Shaping a small helical binder against gluconokinase

The target is gluconokinase from Falsirhodobacter, an enzyme that phosphorylates gluconate. The sequence used here may be only one domain of the protein.

Target sequence: MVLMGVSGCGKTTVGNALAAAIGLPYLDGDILHSDAAVAKMAKGIPLTDEDRWPWLRRVGAALAEQPRILGCSALKRAYRDLLRQEAGEILFIHLTGAPGVIAERMRRRSGHFMPEVLLQSQLADLQPPGPDEMAAPVDIDQPVEGIVRDIQLAMARAEASR

The starting binder has 73 residues, arranged as two helices joined by a loop.

Starting sequence: QISEEEREELAAIVLALMRIIRFLQDELDRVAREPGFRDSPEGKRRMKILNKIQMILFMALEDLRDELYYGRQ

A model of the two together, with the target as the first chain:
Amino acid sequence: MVLMGVSGCGKTTVGNALAAAIGLPYLDGDILHSDAAVAKMAKGIPLTDEDRWPWLRRVGAALAEQPRILGCSALKRAYRDLLRQEAGEILFIHLTGAPGVIAERMRRRSGHFMPEVLLQSQLADLQPPGPDEMAAPVDIDQPVEGIVRDIQLAMARAEASR
Amino acid sequence: QISEEEREELAAIVLALMRIIRFLQDELDRVAREPGFRDSPEGKRRMKILNKIQMILFMALEDLRDELYYGRQ
Repeated sequence: MVLMGVSGCGKTTVGNALAAAIGLPYLDGDILHSDAAVAKMAKGIPLTDEDRWPWLRRVGAALAEQPRILGCSALKRAYRDLLRQEAGEILFIHLTGAPGVIAERMRRRSGHFMPEVLLQSQLADLQPPGPDEMAAPVDIDQPVEGIVRDIQLAMARAEASR
Repeated sequence: QISEEEREELAAIVLALMRIIRFLQDELDRVAREPGFRDSPEGKRRMKILNKIQMILFMALEDLRDELYYGRQ
């Protein structure tokens, strides 16, 4: 299972709460970037899609190795297609909300400037899951307990459709 | 704006943090694959402690990455 969405949607907080509720480990997909990719980002050089393909293959391998909750933005359809190619069937939970809700969560969590610019860039990249993808949107504008409950309902529906 | 030297130090800290998190993840995966121990009281307590530590480190990683983006702006 992948928790997807833009930065500030709460993947880490929700992922840890869900891990506790269902007994699966949470993994932040960002830790699977190569040292070279991290060094490039630290120099302020944007990653290209060519930089992302090896990383996404590592994410897919981690999903195939054992059942887990994996946090990965997975904003583009091509990224999700590669993950399914590597790991087979994946339920994508799209943590979503109004841009204002996401922006407010980013301000409260980070205290950093310019969350609007980062958010707008990620929203521009976002290709929401299509009707042919095994995915469910989950609204973040509620307590984390409600988000976890809605994810568990989506998991039950996906299991019943098998 | 952070200086180039500060940016390099921050990047080195991010890499070190990622390596610690990868080590913790490898430990969590090892426990999850051990028959019996994972479901024992001791295994459950170990998983809870390791997950708590890893959550703290994931949140620190997020903040440090935001600092690199912030200094970029």

Its site centres on a target strand, Tyr26 to Asp28, and the largely helical stretch from Asp30 to Ala42. Target Thr12, Asn16 and Arg109 lie along the binder's second helix, and target Glu65, Gln66 and Arg68 meet the end of its first. All structures and binding outcomes here come from computational prediction, not measurement.

Every substitution is in the binder. Each variant is made from the template, the best design so far, and compared with it.

Does R33Y+M55N+F58E+E62L raise, lower or preserve binding? It preserves it in the prediction, and the template stays. Tyr33 gives up a salt bridge to target Glu65 but lies against target Pro25, Gln66 and Pro67, while Asn55 adds a hydrogen bond to target Asn16. Glu58 covers less of the strand than phenylalanine and brings a negative charge near target Asp28. Leu62 loses the hydrogen bond to target Thr12 and the salt bridge to Arg109. Gains and losses may cancel.

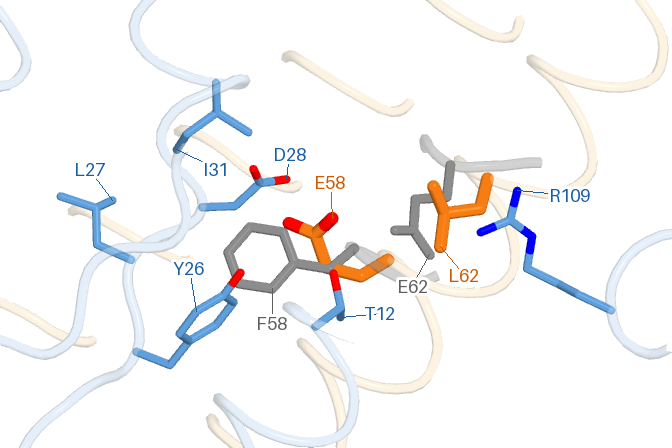
F58E and E62L near target Thr12, Asp28 and Arg109, with old side chains gray, new ones orange and target residues blue. Only one of the repeated predictions is pictured each time, with dashes for its possible hydrogen bonds; only those that persist from model to model count as bonds in the text.

Briefly, what does R19E+A32N+L61A+E67R do to binding? It has no clear predicted effect, and is not kept. On the first helix, Glu19 loses the salt bridge to target Asp35, while Asn32 gains a hydrogen bond to target Gln66. On the second, Ala61 gives up a marginal contact with target Ile31, and Arg67 trades target His112 for Phe113. The lost salt bridge seems dispensable, or else is compensated.

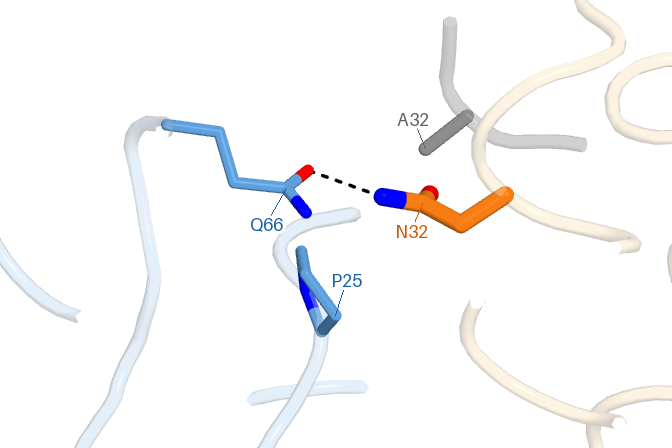
A32N beside target Pro25 and Gln66.

How does M18R+M47F+M55A affect the bound state? The modelled bound state is stabilised, and this variant becomes the template. Arg18, on the first helix, keeps methionine's contacts with target Ile31 and Val38, and adds a salt bridge to Asp35 and a hydrogen bond to the His33 backbone. Arginine suits such a spot, having a greasy stem and a charged tip, although binder Arg19 loses its own bridge to target Asp35.

On the second helix, Phe47 settles onto the target's Gly23, Leu24 and Pro25 loop, where methionine made no lasting contact. Ala55 stays beside target Asn16. Both Arg18 and Phe47 could explain the gain.

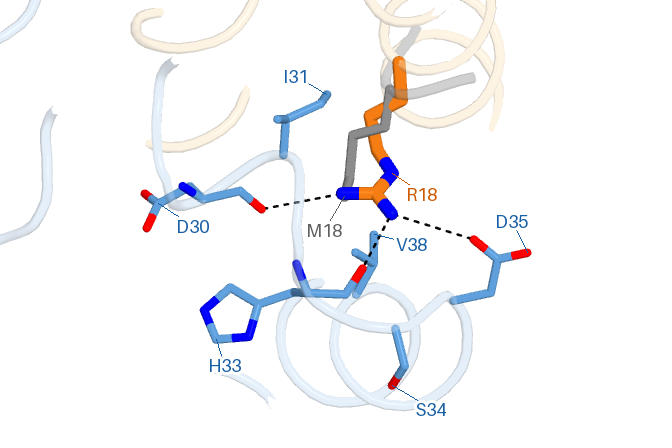
M18R among target Ile31, His33, Asp35 and Val38.

Is Y70F harmful or helpful? Neither, the prediction suggests, so tyrosine stays. Near the end of the second helix, Tyr70 rests against target Met114, Pro115 and Leu118. Phenylalanine keeps the latter two, which suggests that the hydroxyl contributes little.

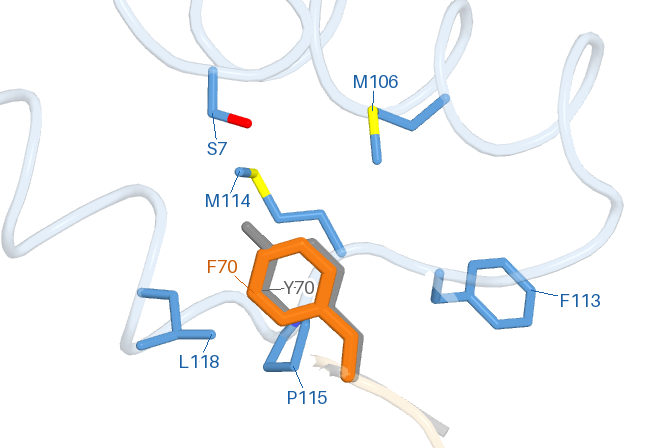
Y70F near target Met114, Pro115 and Leu118.

Is binding gained or reduced with E6Q+A11L+R38H+K44M? Predicted binding is gained, and these substitutions are carried forward. Ala11 only grazes target Ala42, whereas the longer Leu11 covers both Ala39 and Ala42. His38 in the binder's loop and Met44 on its second helix replace residues that made no lasting contact. Both reach target Gly23, as binder Phe37 now does. Position 6 stays clear of the target. The gain plausibly comes from covering small target residues that leave room for larger partners.

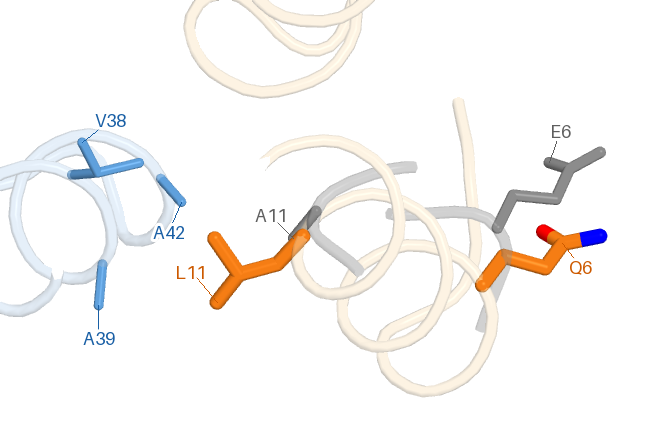
A11L and E6Q, shown with target Val38, Ala39 and Ala42.

Does A55F+L61K retain, exceed or fall short of the template's binding? It is predicted to exceed it, and becomes the template. Ala55 touches only target Asn16, while Phe55 spreads across Thr12, Thr13 and Asn16 on the same helix. Lys61 replaces a leucine that brushed target Ile31 and forms a salt bridge to Asp28, which binder Arg65 lets go. Binder Asn51 also gains a hydrogen bond to target Asn16. Broader coverage and a well-placed charge may both help.

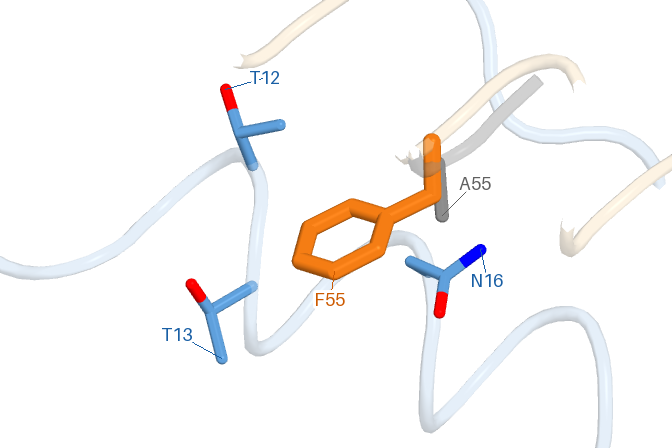
A55F against target Thr12, Thr13 and Asn16.

Is binding raised, lowered or preserved by R18Y+K52P+L68K? Predicted binding is greatly lowered, and the variant is dropped. The binder docks in another way, with Tyr18 at target Pro131, and arginine's network with target Asp30, Ile31, His33, Asp35 and Val38 is gone. Lys68 loses leucine's contact with target Ala42. Position 52 touches nothing before or after, but proline there may disrupt the second helix. Any of these could contribute.

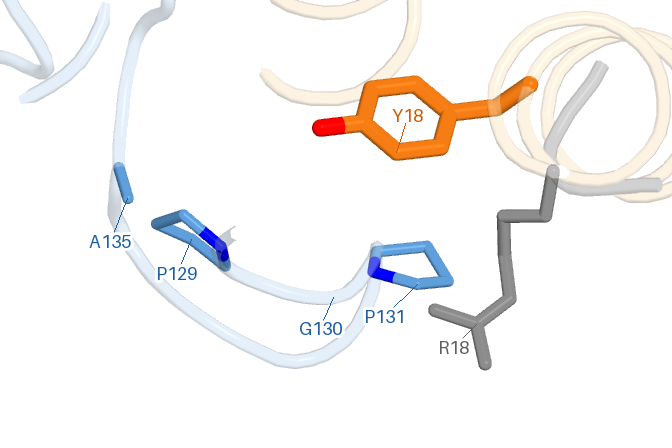
R18Y with target Pro129, Gly130, Pro131 and Ala135, the template overlaid on the variant.

In short, what of R18G+L28M? It impairs computed binding, and the template stands. Gly18 has no side chain to replace arginine's salt bridge, hydrogen bonds and nonpolar contacts, and glycine also tends to weaken helices. The bridge from binder Lys61 to target Asp28 disappears too. Met28 sits more fully against target Pro25 than leucine did, evidently without making up the loss.

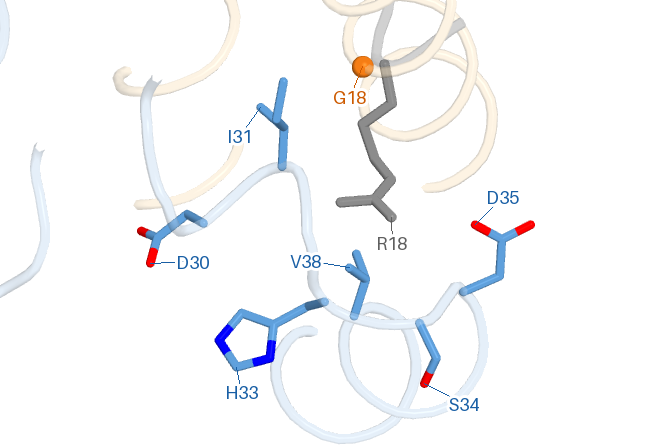
R18G near target Asp30, Ile31, His33, Asp35 and Val38.

What is the impact of D29E+F47W+F58H on the bound state? It is destabilised in the prediction, so none of these is kept. Glu29 preserves the salt bridge to target Arg68 but shifts from Gln66 to Pro25. Trp47 keeps phenylalanine's contacts and adds target Ala19, yet binder Phe37 and His38 come away from target Gly23. The larger ring may displace its neighbours. His58 stays against target Thr12 and Asp28 but loses Tyr26.

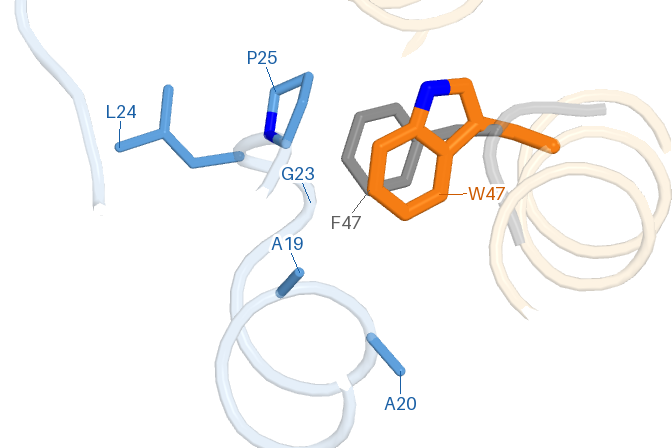
F47W beside target Ala19, Gly23, Leu24 and Pro25.

Is D29V+F47W helpful or harmful? Very harmful, going by the prediction, and it is discarded. Val29 touches target Pro25 and Gln66 but cannot form the salt bridge to Arg68. Trp47 again reaches target Ala19, and again binder Phe37 and His38 leave target Gly23. The drop is larger than in the variant with Glu29, which suggests that the negative charge matters, although the two also differ at position 58.

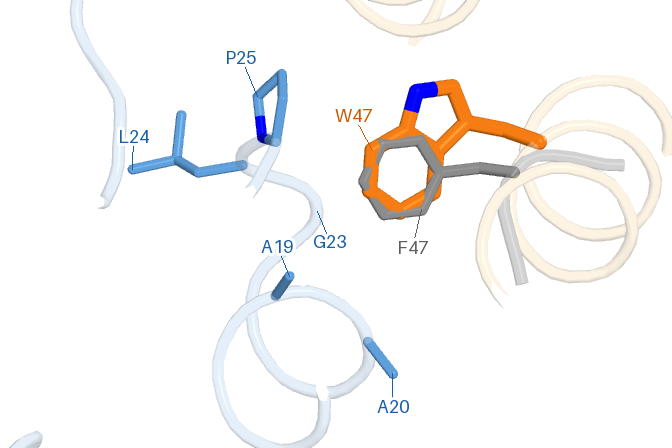
F47W with target Ala19, Ala20, Gly23, Leu24 and Pro25.

With N51S, is binding gained or reduced? It is predicted to be reduced, so asparagine stays. From the second helix, Asn51 hydrogen bonds to both the side chain and the backbone of target Asn16. Serine hardly reaches that residue. As the only substitution, it gives good evidence that this position needs the right reach as well as polarity.

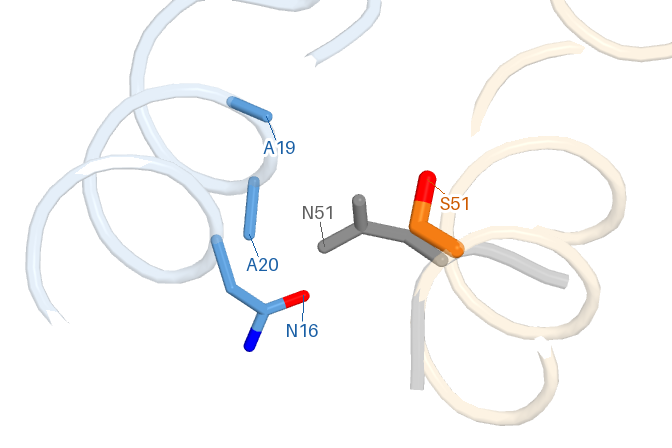
N51S near target Asn16, Ala19 and Ala20.

Does R22E+F47N+M59R+K61Q exceed, retain or fall short of the template's binding? It falls far short in the prediction, and is set aside. Glu22 puts an acid where arginine paired with target Asp35, and Gln61 loses the bridge to target Asp28. Asn47 leaves the target loop from Gly23 to Pro25. Arg59 brings a positive charge close to target Arg109, which methionine only brushed. Binder Asn51 also loses its hydrogen bonds to target Asn16. With so many losses, no single substitution can be blamed.

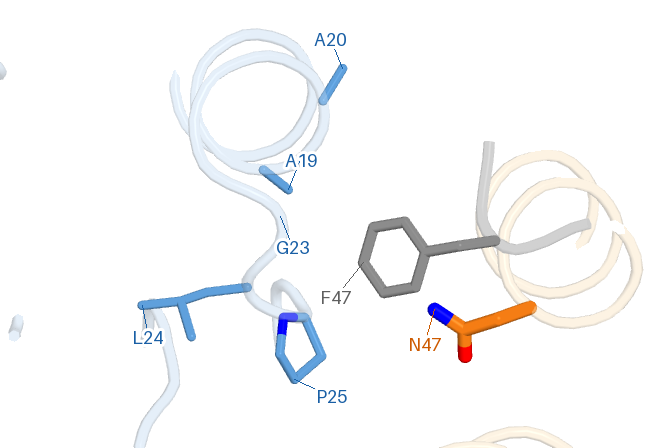
F47N near target Gly23, Leu24 and Pro25.

Does R22Q+K52L raise binding, lower it or preserve it? Modelled binding is preserved, and the template is unchanged. Gln22 still lies against target Ile31 but forms no salt bridge to Asp35. Leu52 just brushes target Asn16, where lysine made no lasting contact. A positive charge at position 22 seems optional, perhaps because binder Arg18 already pairs with target Asp35.

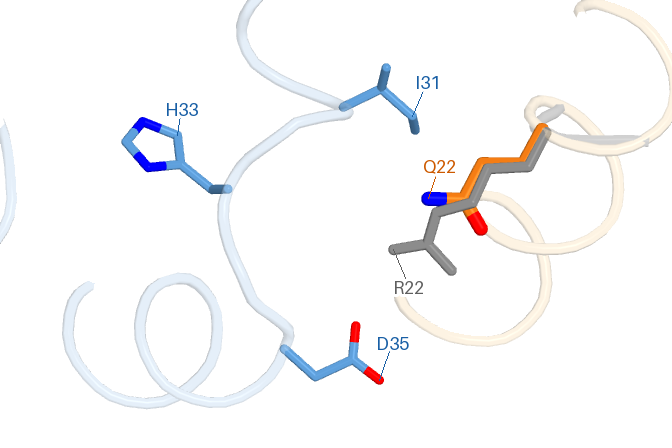
R22Q beside target Ile31, His33 and Asp35.

Briefly, does Y70F affect binding on this template? No effect is predicted, and it is not adopted. Tyr70 here touches target Leu118, while Phe70 touches Pro115 instead. One nonpolar contact appears to stand in for another.

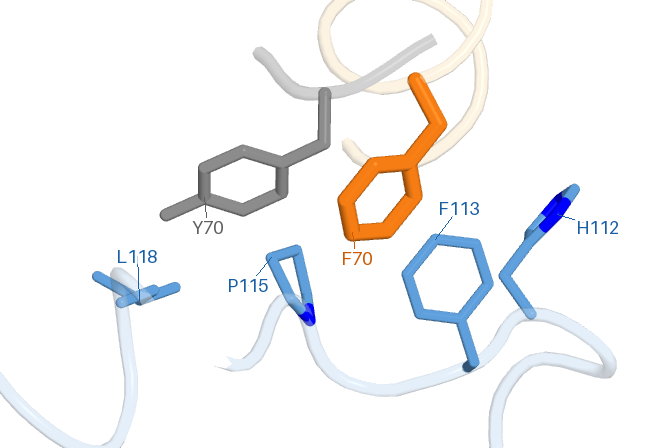
Y70F near target Phe113, Pro115 and Leu118.

How does the bound state respond to I21F+H38V+K61R+E62D? It is essentially unaltered in the prediction, so the template remains. Phe21 touches target Ile31 as isoleucine did, and Arg61 keeps the salt bridge to target Asp28. Val38 loses contact with target Gly23. The shorter Asp62 loses its bonds to target Thr12 and Arg109, but also no longer sits close to the like charge of Asp28, which may offset the cost.

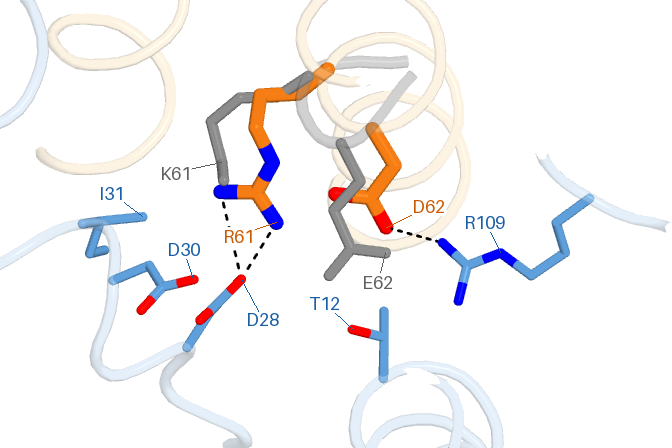
E62D and K61R among target Thr12, Asp28, Asp30 and Arg109.

Is F58I harmful or helpful? Helpful, by the prediction, and it enters the template. In the middle of the second helix, Ile58 touches target Thr12, Tyr26 and Asp28, just as phenylalanine did. The contacts therefore do not explain the gain. A more compact hydrophobic side chain may simply fit better.

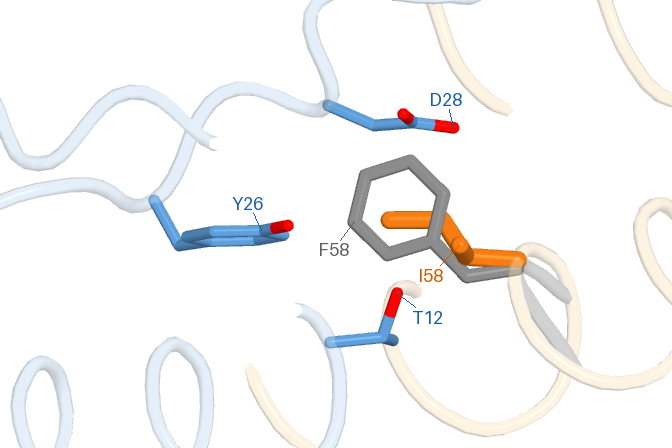
F58I against target Thr12, Tyr26 and Asp28.

Is binding gained or reduced with N51Q+K61L+R65Q+L68I? Computed binding is reduced, and the variant is not kept. The longer Gln51 rests on target Ala19 and loses the hydrogen bonds to Asn16, echoing the loss with serine. Leu61 and Gln65 give up salt bridges to target Asp28 and Asp30 respectively, while Ile68 keeps the contact with target Ala42. The missing polar contacts probably account for the drop.

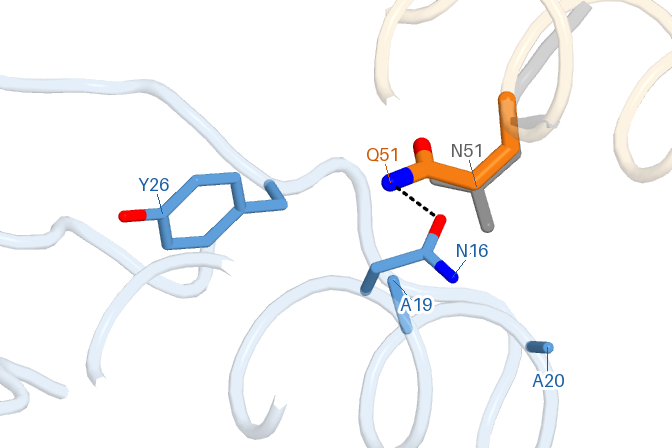
N51Q near target Asn16, Ala19, Ala20 and Tyr26.

With Ile58 in place, does Y70F retain, exceed or fall short of the template's binding? It is predicted to retain it, and tyrosine stays. Phe70 adds target Met114 and Pro115 to tyrosine's contact with Leu118. Touching more residues at this edge brings no evident benefit.

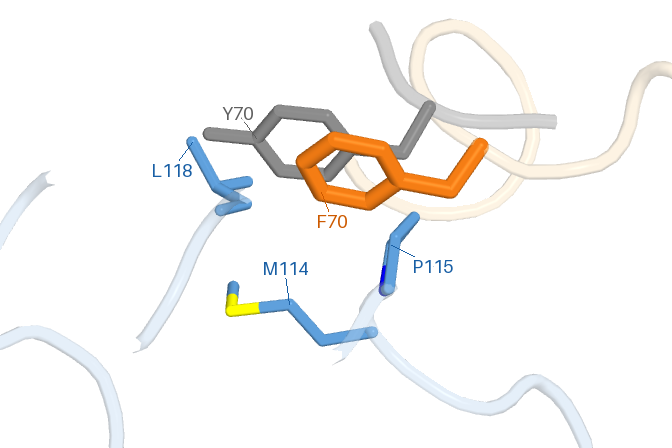
Y70F beside target Met114, Pro115 and Leu118.

The best design overall carries E6Q+A11L+M18R+R38H+K44M+M47F+M55F+F58I+L61K. Its predicted binding is far better than that of the starting design, and its interface is modelled with confidence.

Final sequence: QISEEQREELLAIVLALRRIIRFLQDELDRVAREPGFHDSPEGMRRFKILNKIQFILIMAKEDLRDELYYGRQ

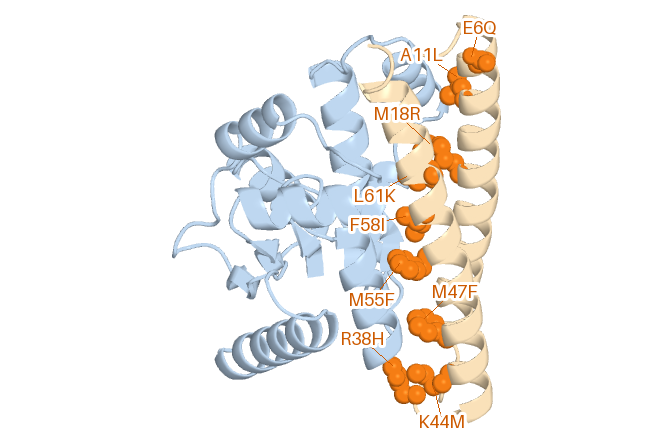
The whole final complex, with the target pale blue, the binder pale orange and side chains that differ from the start as orange spheres.

What does this target want from a binder? The predictions favor charges matched to its own: Arg18 reaching target Asp35 while lying across Ile31 and Val38, lysine or arginine at 61 for target Asp28, Arg65 for target Asp30, and Asp29 for target Arg68. They also favor hydrophobic cover of the right size: Leu11 over target Ala39 and Ala42, Phe47 on the target loop from Gly23 to Pro25, Phe55 along the target helix from Thr12 to Asn16, and Ile58 against the target strand. Asn51 supplies the hydrogen bonds to target Asn16. Only the preferences for Asn51 and Ile58 rest on single substitutions, and the others are inferred from combinations.

Binder position 70 takes either tyrosine or phenylalanine, and position 22 tolerates glutamine. The predictions argue against removing Arg18, shortening or lengthening Asn51, or losing the acid at 29. They also count against tryptophan or asparagine at 47, proline within the second helix, and new like charges facing target Asp35 or Arg109.